Designing a minibinder against cerato-platanin, mutation by mutation

How does a small protein hold a surface that is both acidic and greasy? That is the problem posed by this site on cerato-platanin, a small secreted fungal protein, here from Gelatoporiaceae. Aspartates and glutamates lie close to isoleucine, valine, alanine and phenylalanine, with tyrosine and histidine among them. A binder has to answer the negative charge without giving up nonpolar contact. The one tested here is a 65-residue minibinder that meets the target with its strands, loops and one helix. All structures, and all verdicts on whether a mutation helps, hurts or leaves binding unchanged, come from computation, not from experiment.

The target sequence: MQFKWSVLTALALSAGAFAQSSSQVSVSFDQTYDDADNSLDIVACSHVLEAGTGFTTFGSLSGAFPNIGGAGVVEEFDDPNCGTCWNLTFHTTSVQIFVIDHSAEGTFNIALEAMNTLTDGQAEFLGRVNATAVQIPVSDCNIEF

The starting binder, which is the first baseline: QRDESFFLMIYYEDLDTGQTKTIRIYVSPLNPYNNGTEEGAVERALEVLAKQGIRARVLRTERIQ

Backbone model:
Amino acid sequence: MQFKWSVLTALALSAGAFAQSSSQVSVSFDQTYDDADNSLDIVACSHVLEAGTGFTTFGSLSGAFPNIGGAGVVEEFDDPNCGTCWNLTFHTTSVQIFVIDHSAEGTFNIALEAMNTLTDGQAEFLGRVNATAVQIPVSDCNIEF
Amino acid sequence: QRDESFFLMIYYEDLDTGQTKTIRIYVSPLNPYNNGTEEGAVERALEVLAKQGIRARVLRTERIQ
Repeated sequence: MQFKWSVLTALALSAGAFAQSSSQVSVSFDQTYDDADNSLDIVACSHVLEAGTGFTTFGSLSGAFPNIGGAGVVEEFDDPNCGTCWNLTFHTTSVQIFVIDHSAEGTFNIALEAMNTLTDGQAEFLGRVNATAVQIPVSDCNIEF
Repeated sequence: QRDESFFLMIYYEDLDTGQTKTIRIYVSPLNPYNNGTEEGAVERALEVLAKQGIRARVLRTERIQ
């Protein structure tokens, strides 16, 4: 019995990191987040996102933009939950959201383009949906932060 | 108090184009750019617009959320 050492190491490190509790959230859209030229100075996460990063505008969040928005977990300016990544699932469709702003408790308010990804092009018709939210690694939002 | 935080919608005229536009900014007592005041938020918004090359005149404001 000589190989169990390698298996234990691999299983312990990779699988457990992603077993997260999920929550139900209400998701709406705001086209403020679709404008690449908007300054990060206007959002609740402005200082923590800009400090030492080179980020300045929504479009400068390359890789994540336009899959950005506000989340209820951001309760104050420069909240610790700023710059976190979240998987939102509506029915069988998902979108990854990089959080840059505040939204009301239990909600996400995301770019129209991101909500169209989530709703298969139905964002403007639906206006608001309930989705399952799970925090995921920041790299899954395609951004180094 | 965190319930003293809000978004301010600022309606402005771009003085070079004559267009009316909006900018929305997060206002909070913890935000050093505006210190939780509408006056500070307007001042900061004008600075943001000026960095973008926009000369703006504020037309009105509206507190939301």

1. What follows from R2F/R24H/S28A? In the binder, Arg2 sits in a loop and forms a salt bridge with the target's Glu76. Arg24, on the second strand, pairs with Asp30 and Asp101 and hydrogen-bonds to the target's Tyr33, while Ser28 only grazes Phe77. Predicted affinity is far lower, and the baseline stays. The mutant has no reliably modelled pose, so its new contacts cannot be read. Weaker positive charge facing the acids is a likely factor, though the three mutations are not separated.

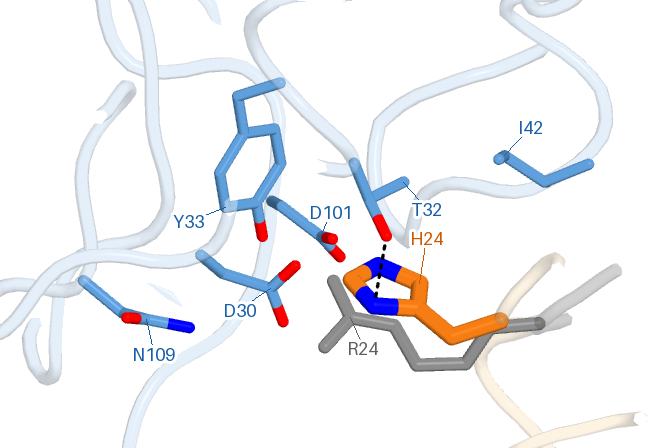
Close-up of R24H, with the old side chain gray, the new one orange and target residues blue, including Asp30, Tyr33 and Asp101. The close-ups each come from a single predicted structure, whose polar contacts are dashed; the discussion ignores those that don't recur across predictions.

2. How does the binder respond to R24Y/Y26H/L30R? Arg24 holds Asp30, Asp101 and the target's Tyr33. Its strand neighbor Tyr26 shares a backbone-to-backbone hydrogen bond with Ile42 and lies against Val43, Ala44, Phe77 and His102. Leu30, in a loop, rests on Glu76. The combination is computed to be strongly unfavorable and is not carried forward. The model does not settle on a dependable arrangement. Losing the charge at position 24 may contribute, but the trio hides each mutation's share, including that of the new Arg30.

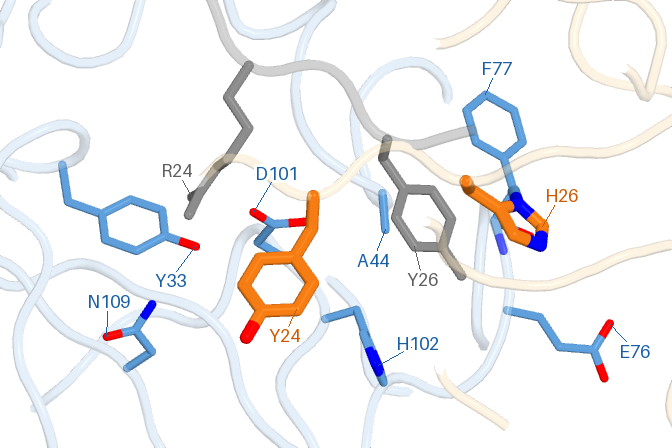
Close-up of R24Y and Y26H, with target residues including Tyr33, Phe77, Asp101 and His102.

3. What if position 24 changes alone, as R24V? The baseline's Arg24 still has its salt bridges to Asp30 and Asp101 and its hydrogen bond to the target's Tyr33. This single mutation is computed to be highly unfavorable, so the baseline is kept. No trustworthy pose emerges for Val24. The likely reason is simple: valine is uncharged and cannot form a salt bridge with either aspartate.

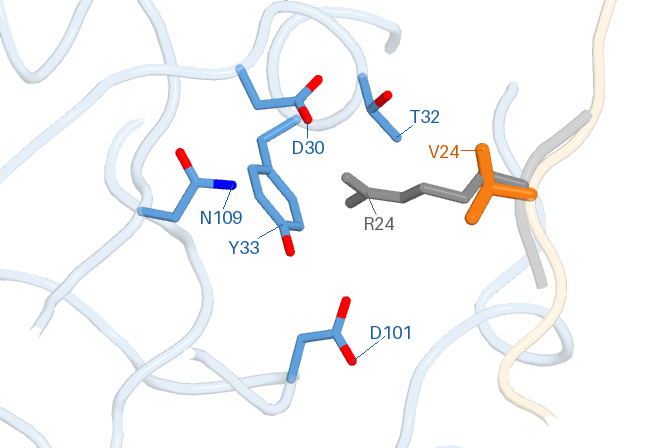
Close-up of R24V, the mutant laid onto the earlier design's pose, with target residues including Asp30, Tyr33 and Asp101.

4. Can the second strand take I23L/Y26V/S28N? Ile23 packs against Ile42, Tyr26 spans Ile42, Val43, Ala44, Phe77 and His102, and Ser28 makes only slight contact with Phe77. Predicted affinity drops by a large margin, and the baseline remains. Where the new side chains sit is uncertain. Valine is much smaller than tyrosine and has no ring, so it probably covers less of this patch, but the other two mutations may matter too.

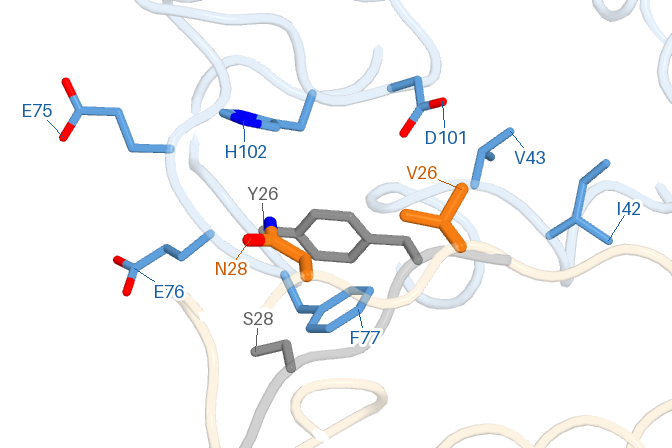
Close-up of Y26V and S28N, with target residues including Ile42, Val43, Phe77 and His102.

5. What does P32K do? Pro32 lies in a loop of the binder and packs on the target's Phe77. The mutant is computed to be unfavorable, by a clear but not extreme margin, and the baseline is unchanged. Lys32 cannot be placed with confidence. Swapping a compact nonpolar residue for a charged one beside an aromatic ring is a plausible cause.

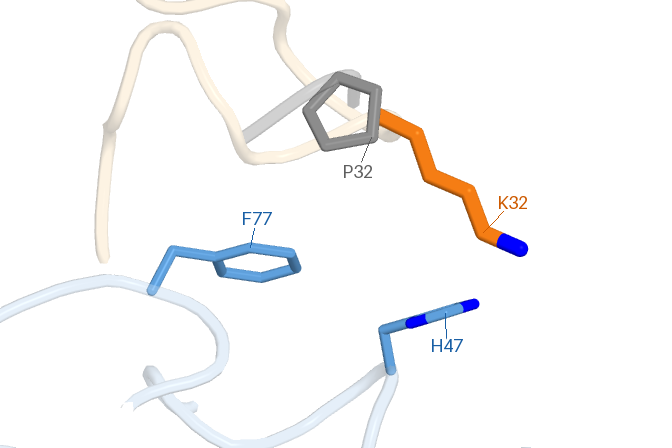
Close-up of P32K, with the target's His47 and Phe77.

6. And F7H/I23V/L30I? Phe7, on the first strand, packs on Asp101 and His102. Ile23 covers Ile42, and Leu30 leans on Glu76. Predicted affinity is lower, and the baseline holds its place. The model offers no firm pose for the mutant. Two of the three mutations swap one nonpolar side chain for another, and the contacts do not show which of the three is responsible.

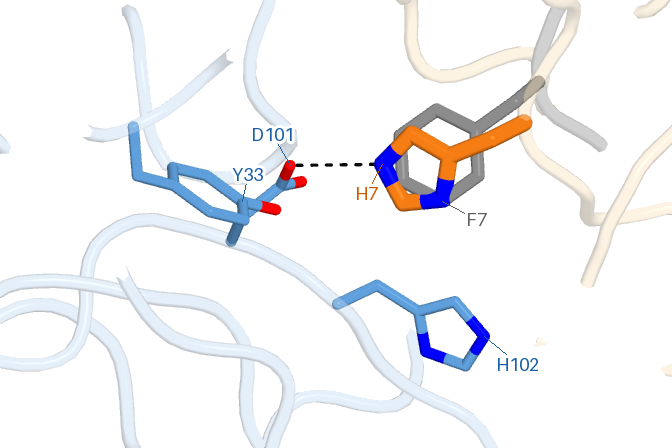
Close-up of F7H, with the target's Tyr33, Asp101 and His102.

7. How do the strands cope with F7Y/I25P/Y26M? Phe7 touches Asp101 and His102, Ile25 packs on Ile42, and Tyr26 covers the patch from Ile42 to Ala44 along with Phe77 and His102. For this mutant, predicted affinity is far lower, so nothing is carried forward. Its binding pose is left unresolved. Proline generally fits poorly within a strand, which may explain part of the loss, though the mutations at positions 7 and 26 are not ruled out.

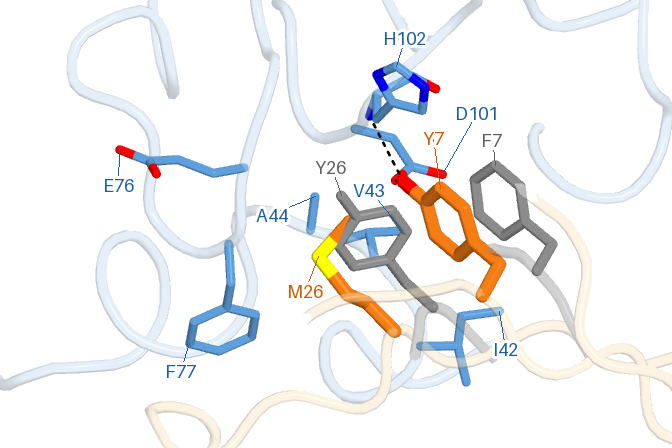
Close-up of F7Y and Y26M, with target residues including Ile42, Phe77, Asp101 and His102.

8. What happens with R2I/R24A/S28T? Arg2 pairs with Glu76, Arg24 pairs with Asp30 and Asp101 and hydrogen-bonds to the target's Tyr33, and Ser28 has slight contact with Phe77. The change is computed to be unfavorable by a wide margin, and the baseline stays put. No new contacts can be assigned with confidence. Two positive charges facing acidic residues are gone, which is a probable cause, although the trio does not divide the blame.

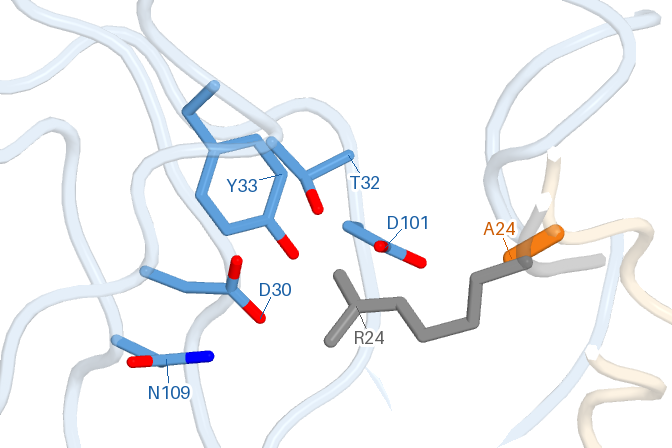
Close-up of R24A, with target residues including Asp30, Thr32, Tyr33 and Asp101.

9. Does the hydroxyl at position 26 matter, as tested by Y26F? Tyr26 shares its backbone hydrogen bond with Ile42 and packs on Val43, Ala44, Phe77 and His102. Predicted affinity is far higher, and this mutant becomes the new baseline. Phe26 keeps all those contacts and also packs on Glu76, while the binder's Ser5 and Ser28 each gain a hydrogen bond to Glu76. Perhaps a fully nonpolar ring suits this largely nonpolar patch better.

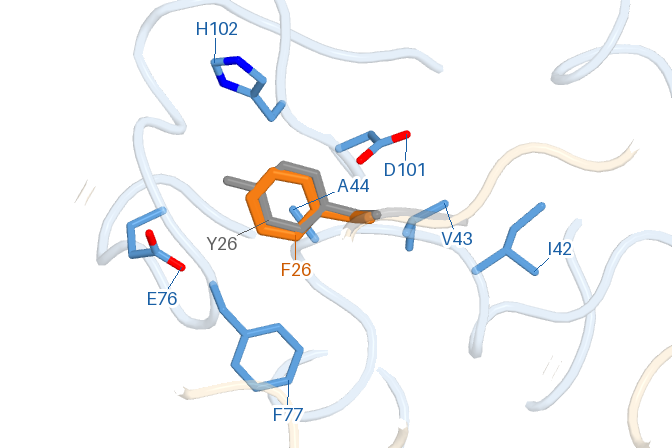
Close-up of Y26F, with target residues including Ile42, Val43, Ala44, Phe77 and His102.

10. What comes of S5Q/S28K/Q52R? Ser5 and Ser28, both in loops, hydrogen-bond to Glu76. Gln52, on the helix, uses its side chain to hydrogen-bond to the backbone of Asp37. The mutant is computed to be very unfavorable, and the Phe26 baseline stands. Its pose is too uncertain to interpret. Two of the mutations add positive charge near acidic residues, so charge alone gives no ready explanation.

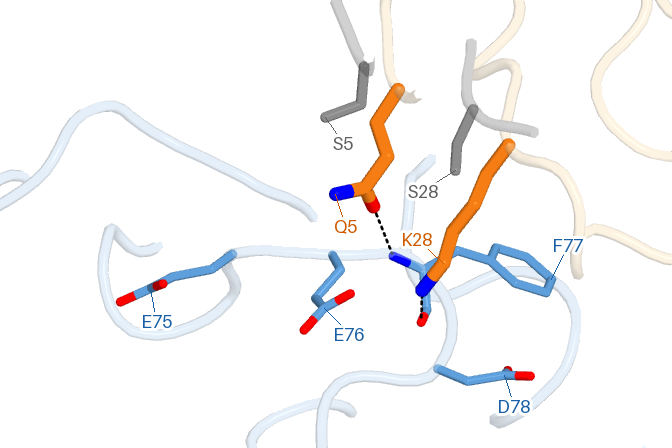
Close-up of S5Q and S28K, with target residues including Glu75, Glu76 and Phe77.

11. How does F7H/M9R/T20K fare? Phe7 packs on Asp101 and His102, while Met9, also on the first strand, and Thr20, on the second, have no steady target contact. Predicted affinity is higher, and the mutant becomes the baseline. His7 now hydrogen-bonds to Asp101 and still packs on His102, Arg9 forms a salt bridge with Asp30, and Lys20 touches nothing steadily. The binder's Tyr33 gains a hydrogen bond and packing with His47, though Ser5 and Ser28 lose their hydrogen bonds to Glu76. The new charge pairing at position 9 probably helps, but no mutation is tested alone.

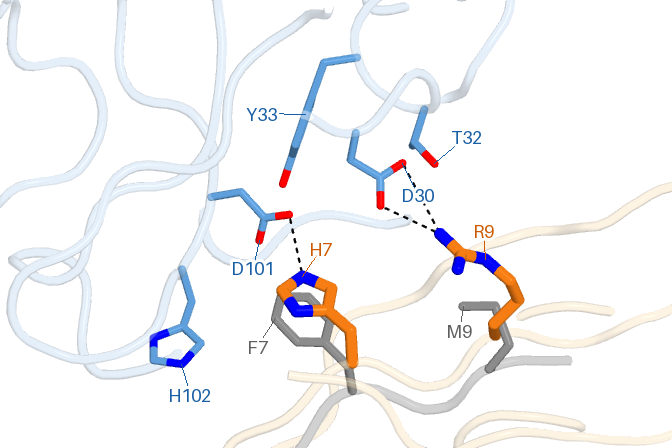
Close-up of F7H and M9R, with target residues including Asp30, Asp101 and His102.

12. What does F6Y/Q19E/R44V change? Phe6 and Gln19, on the first two strands, have no steady target contact. Arg44, on the helix, packs on Asp41 and forms a salt bridge with it. Predicted affinity is lower, and the baseline is retained. Val44 has only marginal contact with Asp41, and the binder's Tyr33 moves its contacts from His47 and Phe77 to Asp41. Ser28 regains a hydrogen bond to Glu76. The lost salt bridge is a likely contributor, with the other two mutations still in play.

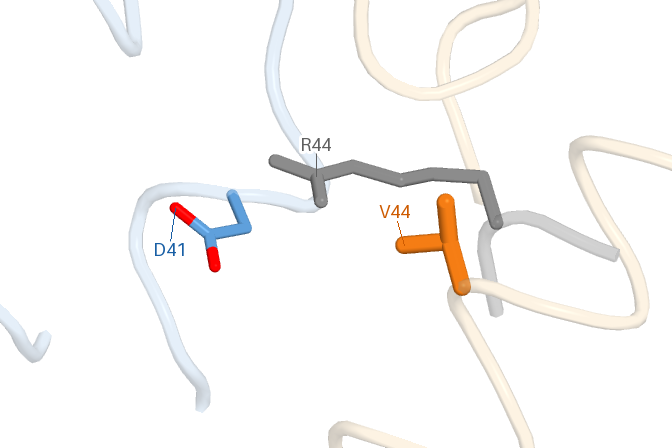
Close-up of R44V, with the target's Asp41.

13. Where does S5P/L30K/I64V lead? Ser5 packs on His102 and hydrogen-bonds to the backbone of Glu75, Leu30 packs on Glu76, and Ile64, on the third strand, has no steady contact. The combination is computed to be favorable and replaces the baseline. Lys30 keeps the packing on Glu76 and adds a salt bridge, Pro5 keeps only the contact with His102, and His7 now packs on Asp101 too. Val64 still touches nothing steadily. Opposite charges meeting at position 30 may account for the gain, though this is not isolated.

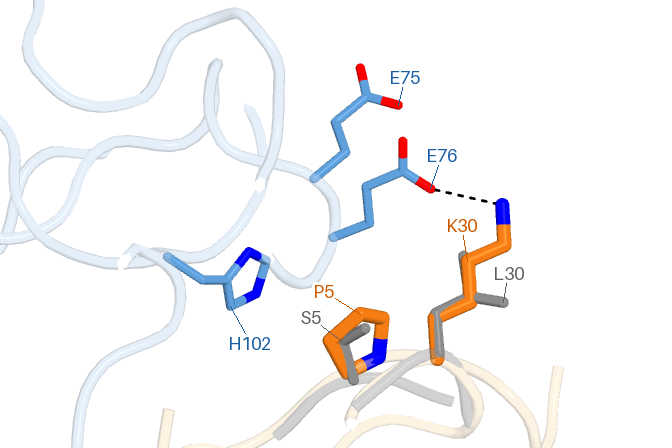
Close-up of S5P and L30K, with the target's Glu75, Glu76 and His102.

14. What is the effect of F26I/K30S/K51I? Phe26 covers Val43, Ala44, Glu76, Phe77 and His102 and keeps its backbone hydrogen bond with Ile42. Lys30 pairs with Glu76, and Lys51, on the helix, pairs with Asp41. Predicted affinity falls steeply, and the baseline survives. The modelled pose cannot be relied on. An aromatic ring and two positive charges disappear together, so each may contribute.

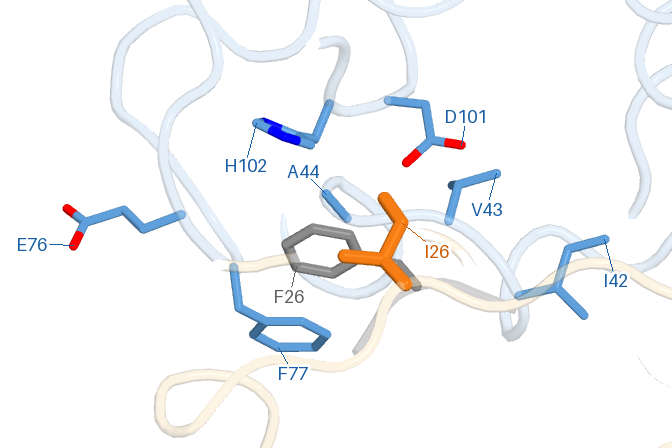
Close-up of F26I, the mutant laid onto the earlier design's pose, with target residues including Ile42, Val43, Phe77 and His102.

15. And R24H/F26L/V48M? Arg24 now forms its salt bridge with Asp30, packs on Asp30 and Thr32, and hydrogen-bonds to the target's Tyr33. Phe26 fills the patch around Val43 and Phe77, and Val48, on the helix, packs on Asp41. The mutant is computed to be markedly unfavorable and is dropped. Its contacts remain undefined. Leucine has no aromatic ring and histidine carries charge less reliably than arginine; either may matter here.

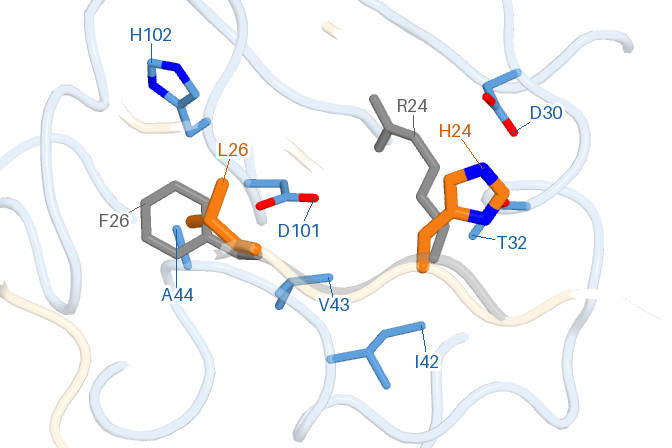
Close-up of R24H and F26L, the mutant laid onto the earlier design's pose, with target residues including Asp30, Thr32, Val43 and His102.

16. Does a negative charge near the end of the chain, Q65E, make a difference? Gln65, the last residue, has only a faint contact with the target's Ala104. Predicted affinity is essentially unchanged, and the baseline is kept. Glu65 has the same faint contact, which fits a position with little role in the interface.

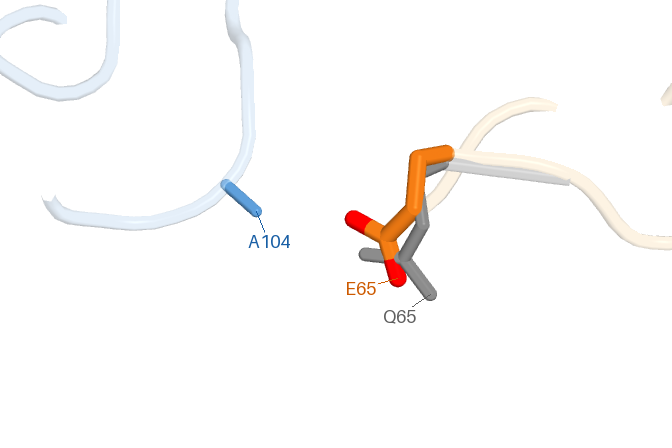
Close-up of Q65E, with the target's Ala104.

17. What if position 7 carries a full positive charge, as in H7R? His7 hydrogen-bonds to Asp101 and packs on both Asp101 and His102. This mutation is computed to be very unfavorable, and the baseline stays. Arg7 does form a salt bridge with Asp101 and a hydrogen bond to the backbone of His102. However, Arg9 loses its salt bridge with Asp30, and the binder's Tyr33 loses His47. The larger side chain may disturb its surroundings, so that one gained charge pair does not make up for the contacts lost.

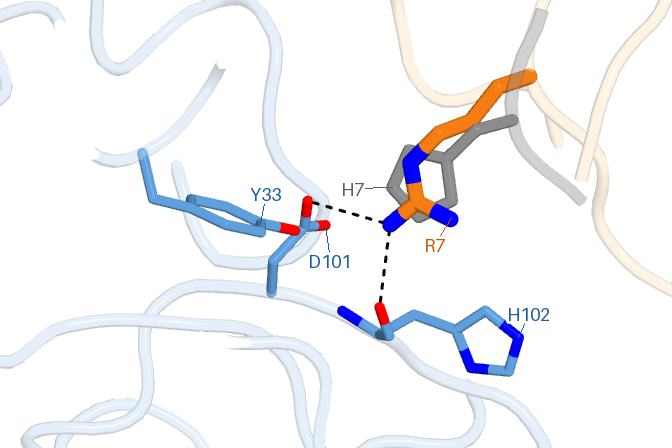
Close-up of H7R, with the target's Tyr33, Asp101 and His102.

The best design overall is therefore the S5P/L30K/I64V mutant, which also carries Y26F and F7H/M9R/T20K. Its predicted affinity is far higher than that of the starting binder, and its modelled interface is confident.

The final binder: QRDEPFHLRIYYEDLDTGQKKTIRIFVSPKNPYNNGTEEGAVERALEVLAKQGIRARVLRTERVQ

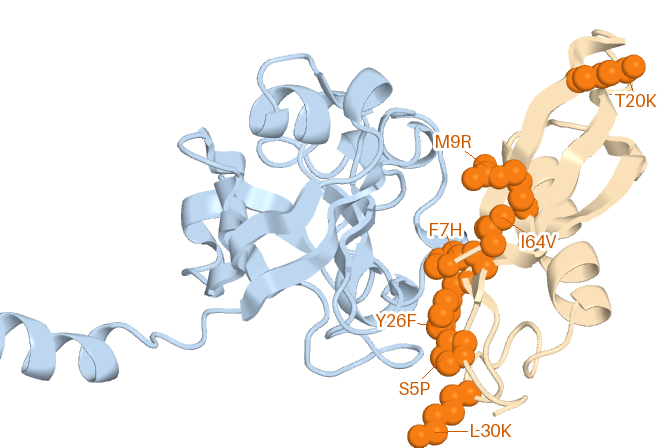
The whole final complex, with the target pale blue, the binder pale orange and the side chains that differ from the start shown as orange spheres.

What, then, does this target want from a binder? The predictions favor a nonpolar aromatic center ringed by positive charge. Position 26 is the clearest case: phenylalanine alone improves greatly on tyrosine, while histidine, valine, methionine, isoleucine and leucine all appear in losing combinations. Position 24 favors arginine facing Asp30. Valine alone is costly there, and every other replacement tried belongs to a losing group.

Around that center, positive side chains at positions 9, 30, 44 and 51 pair with Asp30, Glu76 and Asp41, though their individual worth is not isolated. Position 7 favors histidine over arginine in the current design, but histidine appears in both a losing and a winning combination, so its value seems to depend on its surroundings. Position 32 favors proline against Phe77 over lysine. Ile23 and Ile25 cover Ile42, and their replacements appear only in losing groups.

The predictions advise against removing the charge at position 24, trading the ring at 26 for an aliphatic side chain, or putting lysine at 32. They also warn against adding positive charge just because the target is acidic: H7R gains a salt bridge and still loses. A new charge is best judged by whether the contacts around it survive.